# A helical minibinder against a bacteriocin immunity protein

Our target is a bacteriocin immunity protein from Lactobacillaceae, a kind of protein that protects a bacterium from its own antimicrobial peptides. The site we are concerned with is mostly helical, with some loop residues, and it mixes nonpolar, polar and charged side chains.

Here is the target's sequence: MDHGHKDLSTISTLISELPKTKKFKEESDFKALYLYLKNELQGDYIPVIINNMAKKISSYLMTHNYSAPKELLDLQKELLKLNTKQNSLRHLPFLFNIY

And here is our starting design, a minibinder of 79 residues: MSKLERQIIKTYFETEAMVKEVKGKNDDLEETFEILALDVLFLLLDVSGGAVDAKEGKQNLKNYKKLAKLLMKKWAEMQ

Backbone model:
């Protein structure tokens, strides 16, 4: 099963909501982020695409005090969820038992 | 496990506690804390895996801790 193809379609739909935001009209950094994300969708290897998008959005959020449109936060939440699956974070229970 | 990794884990749990604190009370802030917590978790993986060195890891953790405090202050002011 090609779960990556379905995941990328979901991500593409979420990215398409970004130009509809007020932030897109007002901020050049947000427009640049959108263009980066659109270009990244044309890549060949889905796990790298997801990771690159997540890291770029994280950088944007950090420099904007995590103040961003809900559309961007929704996109980042989905990307980070997909990224956890790819990084075999099945070991997360170890974090709750580490002392 | 390095001291830095322990500090990142502590920050992760503090951020996750805020997700639970704001759940059902402020959807936007809940999502913001959820995303911040996940970003902190990925910093741990990057440091543990060697993709980020200790100097960069410490700087990123410092930035995340500052942001977490800002959001916690925002939540406290809303109470």
């Amino acid at each position: 099963m090609d779960h990556g193809h379905k995941d990328l379609s979901t991500i593409s739909t979420l990215i398409s909501e970004l130009p509809k935001t007020k932030k897109f009209k007002e901020e050049s950094d947000f427009k640049a982020l959108y263009l980066y994300l659109k270009n990244e969708l044309q890549g060949d290897y889905i796990p790298v695409i997801i990771n690159n998008m997540a890291k770029k959005i994280s950088s944007y959020l950090m420099t904007h005090n995590y103040s961003a449109p809900k559309e961007l936060l929704d996109l980042q939440k989905e990307l980070l969820k997909l990224n956890t699956k790819q990084n075999s974070l099945r070991h997360l229970p170890f974090l709750f038992n580490i002392y | 496990m390095s001291k830095l990794e322990r500090q990142i884990i502590k920050t992760y749990f503090e951020t996750e506690a805020m997700v639970k604190e704001v759940k059902g009370k402020n959807d936007d802030l809940e999502e913001t804390f959820e995303i911040l917590a996940l970003d902190v978790l990925f910093l741990l993986l990057d440091v543990s895996g060697g993709a980020v060195d200790a100097k960069e890891g410490k700087q990123n953790l410092k930035n995340y801790k500052k942001l977490a405090k800002l959001l916690m202050k925002k939540w406290a002011e809303m109470q």

Every structure and binding outcome here is computed, and none is measured in an experiment. We compare each mutant with the best design so far, which I call the reference, and an edit is carried forward only if it improves on that reference.

## The binder's central helix and its neighbours

We begin on helix 2, the binder's central helix, with Phe42Trp. Predicted affinity after this edit is reduced. Neither the starting design nor the mutant can be placed on the target with confidence, so we have no contacts to compare. Tryptophan's larger ring system may be harder to accommodate, but that is an inference from chemistry alone.

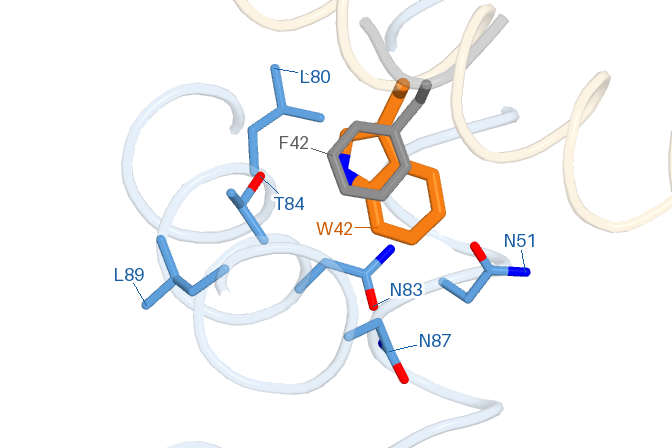
Phe42Trp is shown with the old side chain in gray, the new one in orange and target residues, including Leu80, Asn83 and Thr84, in blue. Dashes in these pictures mark polar contacts in a single prediction; the text counts only contacts that most of the models share.

At the same position, Phe42Tyr leaves us with a weaker predicted binder. Again, there is no reliable pose to consult. Tyrosine and tryptophan both add bulk and a polar group, so the two results suggest that a plain phenyl ring suits this position better. We keep Phe42.

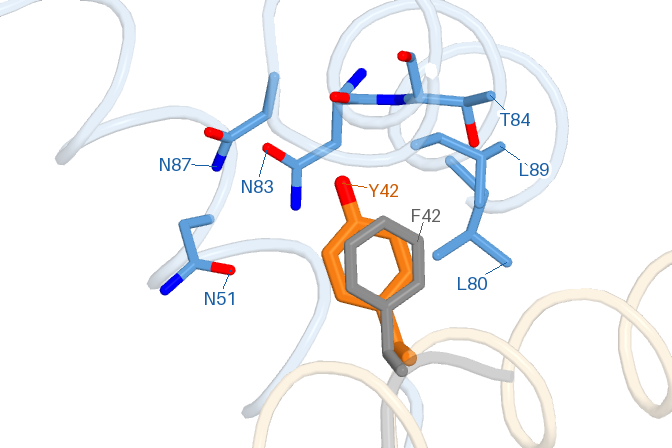
Phe42Tyr is shown with target residues including Leu80, Asn83 and Thr84.

One turn earlier on that helix, with Asp39Ala in place, predicted binding falls. Alanine takes away a carboxylate, along with its charge and its ability to accept hydrogen bonds. That group may be useful, although with both poses uncertain we cannot assign it a partner. Asp39 stays.

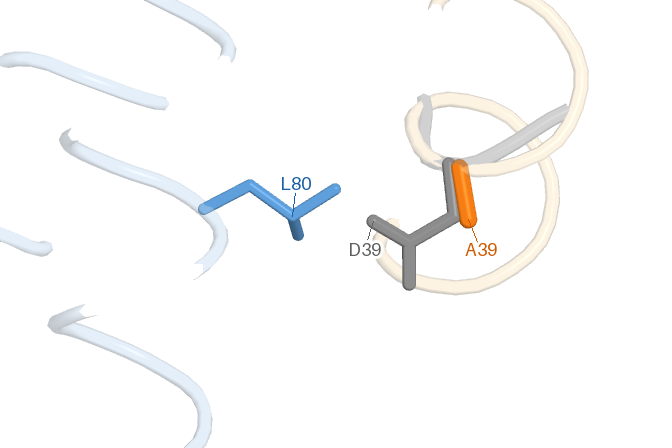
Asp39Ala is shown with target Leu80, the old binder laid onto the new pose.

When introduced into helix 1, Arg6Glu has essentially no effect on computed binding. The binder's placement remains unresolved. Since a full charge reversal makes so little difference, this side chain probably contributes little in the starting design, and we leave the edit behind.

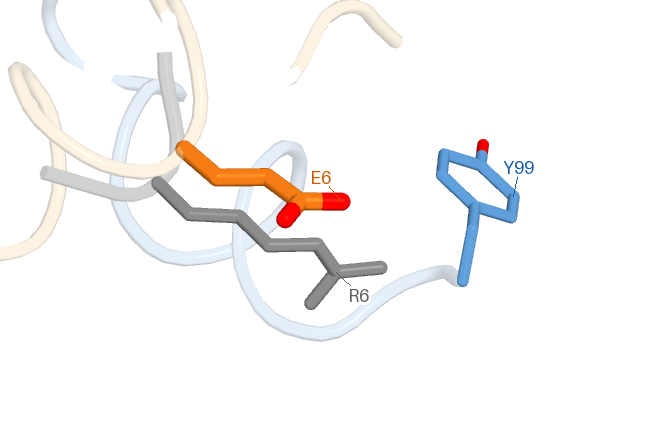
Arg6Glu is shown with target Tyr99.

Back on helix 2, the prediction for Leu45Phe is roughly unaltered binding. A branched nonpolar side chain becomes an aromatic one, and neither gives a trustworthy complex from which to read contacts. The reference keeps its leucine.

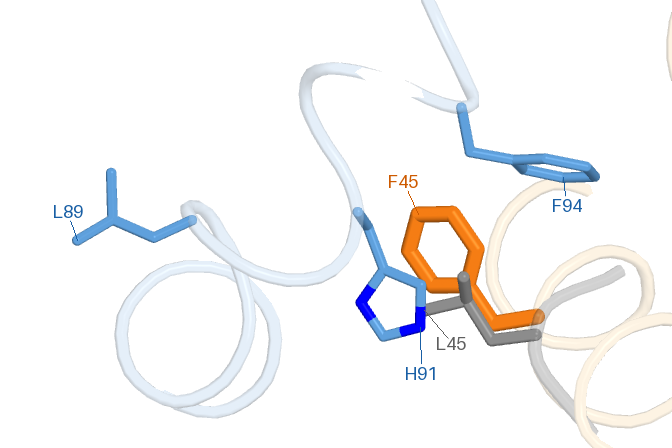
Leu45Phe is shown with target Leu89, His91 and Phe94.

For the Leu70His mutant, on helix 3, binding is expected to persist about unchanged. Histidine is more polar than leucine, but the exchange does nothing to settle where the binder sits. Our reference is still the starting design.

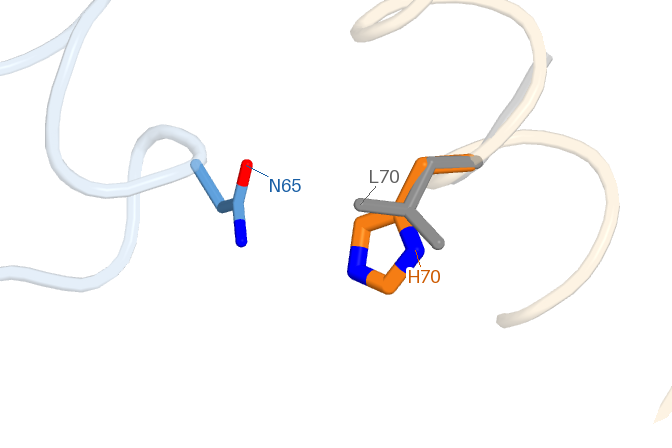
Leu70His is shown with target Asn65.

## The surface around the target's Leu73 and Tyr66

Now take Ile35Val, on helix 2. Predicted affinity after this edit is greatly improved. With isoleucine there is no dependable pose, whereas with valine the binder has a defined position, its Val35 resting against the target's Leu73, Gln76 and Lys77.

Both side chains are nonpolar and branch close to the backbone, and valine is just one carbon smaller. A plausible reading is that space here is tight, and that the shorter side chain lets the two helices settle together. This mutant becomes the reference.

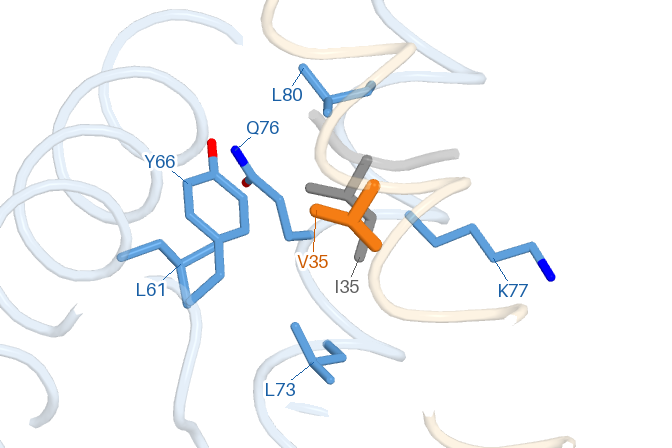
Ile35Val is shown with target residues including Leu73, Gln76 and Lys77.

On helix 3, Leu67Tyr makes for a far weaker predicted binder. The leucine lies against the target's Met62, Asn65 and Tyr66. Tyrosine keeps those neighbours and even adds a hydrogen bond to the backbone of Met62, but the binder's Leu70 loses touch with target Asn65. Perhaps the long ring pushes this part of the helix out of position, at a cost the hydrogen bond cannot repay. We keep the leucine.

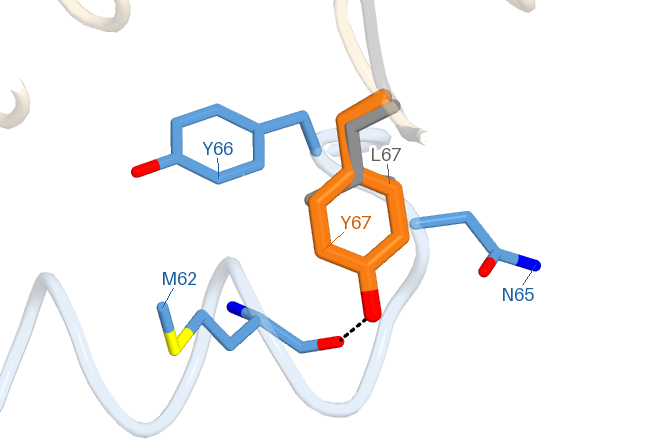
Leu67Tyr is shown with target Met62, Asn65 and Tyr66.

With Thr32Leu in place on helix 2, modelled binding falls sharply. Threonine touches the target's Tyr66, while leucine reaches its Leu73 instead. The changes spread across the interface: binder Tyr12 loses target Leu95, binder Leu67 loses target Met62, and binder Leu70 loses target Asn65, although binder Phe13 picks up target Phe96. This suggests that the larger side chain shifts the whole binder, and Thr32 stays.

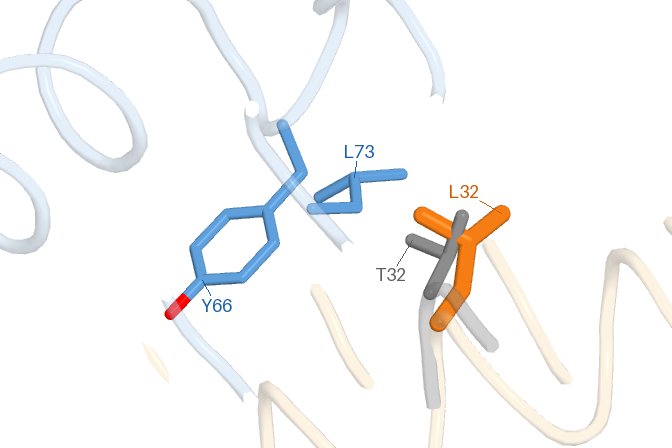
Thr32Leu is shown with target Tyr66 and Leu73.

When introduced into helix 3, Tyr64Leu severely impairs predicted binding. In the reference, this tyrosine sits against the target's Met62 and Tyr66, and with leucine the binder can no longer be placed reliably. Aromatic rings pair well with methionine and with other rings, so leucine may lack the reach and flat face that this patch calls for. The edit is dropped.

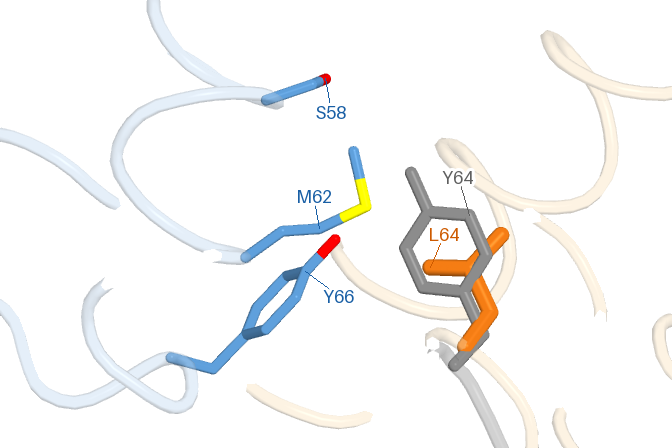
Tyr64Leu is shown with target Ser58, Met62 and Tyr66.

## The charged edges and the target's Met62 patch

Toward the end of helix 2, the prediction for Asp46Gln is greatly improved binding. Aspartate forms a salt bridge with the target's Lys55, and glutamine only grazes that lysine, so the local contact does not explain the gain.

Look at the rest of the helix, though. The binder's Leu38, Asp39 and Phe42 gain packing against the target's Lys81, Tyr66 and Ala54, respectively. Meanwhile, binder Phe42 leaves target Asn83 and Thr84, and binder Tyr12 leaves target Leu95. One possibility is that giving up the salt bridge frees the helix to sit better overall. Gln46 joins Val35 in the reference.

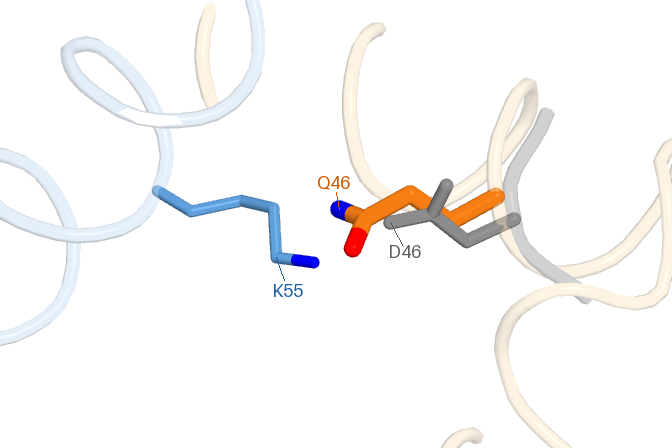
Asp46Gln is shown with target Lys55.

For the Leu67Ala mutant, on helix 3, binding is predicted to hold about steady. Alanine keeps contact with the target's Tyr66 but gives up its Met62 and Asn65. Elsewhere, the binder's Thr32, Leu41 and Asn60 gain contact with the target's Tyr66, Leu92 and Met62, respectively, while binder Leu45 loses target His91.

These changes may roughly cancel. Taken together with the tyrosine mutant, they suggest that position 67 tolerates shrinking much better than growing. With no clear gain, the reference keeps Leu67.

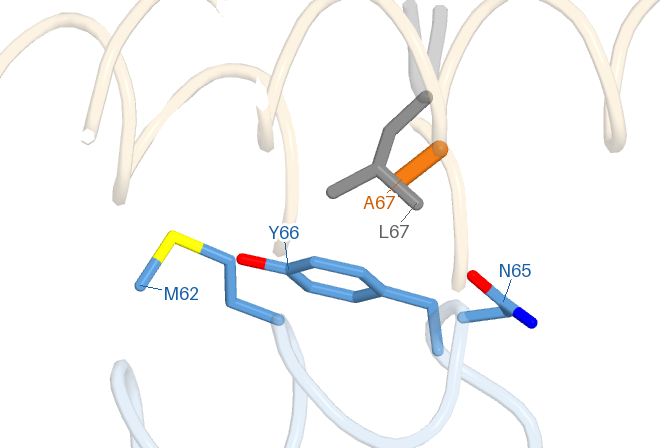
Leu67Ala is shown with target Met62, Asn65 and Tyr66.

Near the beginning of helix 2 comes Glu31Arg, after which computed affinity is improved. Glutamate makes salt bridges with the target's Lys70 and Lys77 and touches its Leu73, but it also lies close to the like charge of target Asp74. Arginine pairs with Asp74 while lying against Lys70 and Leu73. Nearby, binder Glu34 loses its packing against target Lys77.

Turning a repulsion into an attraction appears to be worth more than the old salt bridges, even with lysines close by. We carry Arg31 forward in the reference.

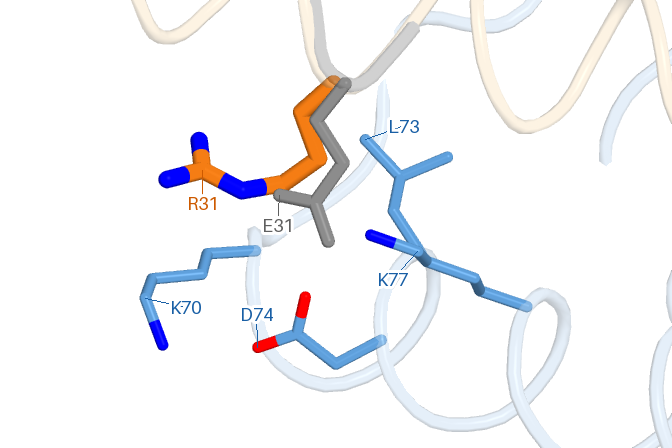
Glu31Arg is shown with target Lys70, Leu73, Asp74 and Lys77.

Returning to helix 3, Tyr64Trp leaves the binder weaker in the prediction. Tyrosine lies against both Met62 and Tyr66 of the target. Tryptophan keeps the methionine contact, but trades the packing on Tyr66 for a hydrogen bond. Since leucine also loses ground here, the position seems to favor tyrosine's particular size and shape, and we retain it.

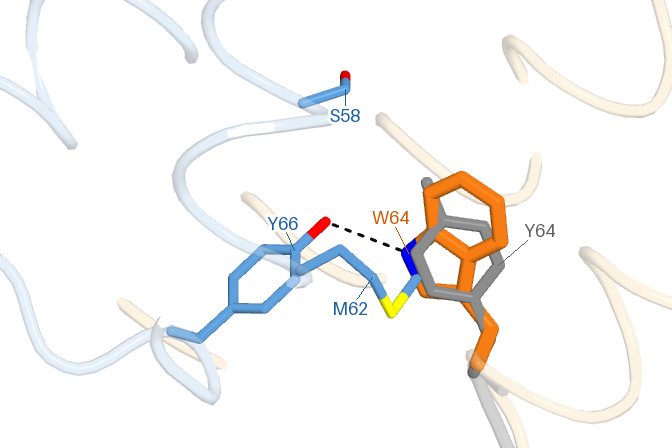
Tyr64Trp is shown with target Ser58, Met62 and Tyr66.

## The stretch along the target's Leu80 and Thr84

With Asp39Leu in the middle of helix 2, predicted binding falls steeply. In the reference, the aspartate forms hydrogen bonds with the target's Ser58, Tyr66 and Gln76, and it nestles against Tyr66 and Leu80. The mutant has no convincing bound arrangement.

Leucine has a similar branched outline, but its side chain cannot form hydrogen bonds. Neither can that of alanine, which we saw earlier, so both results fit the idea that this polar network holds the binder in register. Asp39 remains.

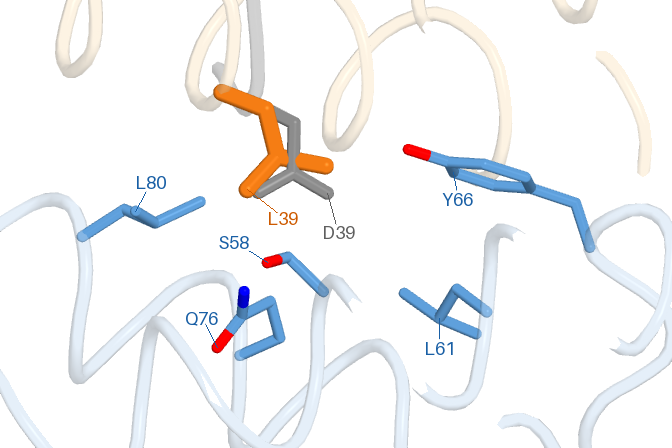
Asp39Leu is shown with target residues including Ser58, Tyr66, Gln76 and Leu80.

When introduced two residues further along, Leu41Phe has little or no effect on modelled binding. Leucine only brushes the target's Thr84 and Leu95, and phenylalanine makes fuller contact with both. The added contact brings no clear benefit, perhaps because this position lies at the margin of the interface. The reference is unchanged.

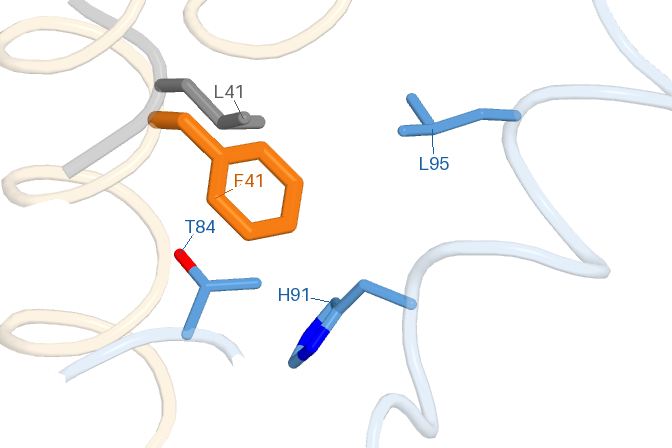
Leu41Phe is shown with target Thr84, His91 and Leu95.

On the same helix, the prediction for Leu38Ser is impaired binding. Leucine spans the target's Lys77 and Leu80, whereas serine reaches only Leu80. Binder Phe13 gains packing against target Tyr99, and binder Asp39 against target Ser58, but apparently this does not compensate. Lysine has a long hydrocarbon stem, which leucine probably covers better than a small polar residue can. We keep Leu38.

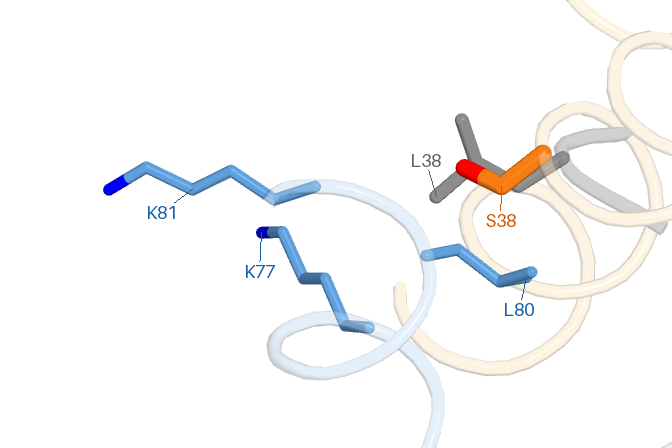
Leu38Ser is shown with target Lys77, Leu80 and Lys81.

## The whole interface

The best design overall carries Glu31Arg, Ile35Val and Asp46Gln. It is predicted to bind far better than the start, and its interface is modelled with confidence.

Here is its sequence: MSKLERQIIKTYFETEAMVKEVKGKNDDLERTFEVLALDVLFLLLQVSGGAVDAKEGKQNLKNYKKLAKLLMKKWAEMQ

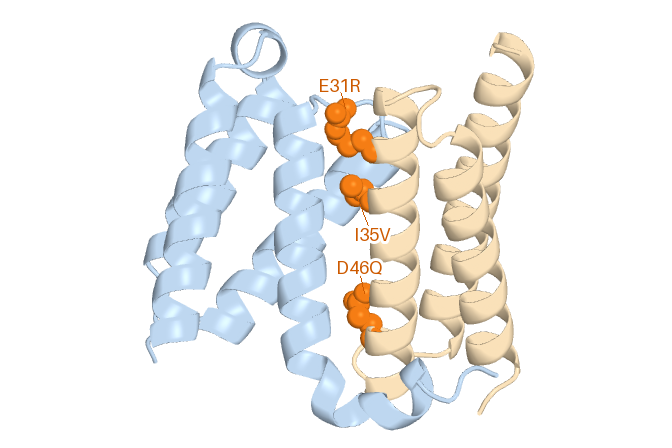
The whole final complex is shown with the target in pale blue, the binder in pale orange and the side chains that differ from the start as orange spheres.

So what does this target want from a binder? The predictions favor an interface carried mainly by helix 2, with a polar centre: aspartate at binder position 39, hydrogen bonded to the target's Ser58, Tyr66 and Gln76. Around it they favor closely fitted side chains. On the binder, that means a compact valine at 35 against target Leu73, Gln76 and Lys77, a leucine at 38 over target Lys77 and Leu80, a phenylalanine at 42 beside target Ala54, Lys55 and Leu80, and a small threonine at 32 next to target Tyr66.

At the ends of that helix, they favor arginine at 31, facing target Asp74, and neutral glutamine over aspartate at 46. On helix 3, they favor tyrosine at 64 against target Met62 and Tyr66, with either leucine or alanine at 67.

The predictions count against extra bulk at binder positions 32, 35, 42 and 67, nonpolar replacements at 39, serine at 38, and leucine or tryptophan at 64. They also caution us against judging an edit by a single contact, because on this target a new hydrogen bond can accompany weaker predicted binding, and a lost salt bridge can accompany a large predicted gain.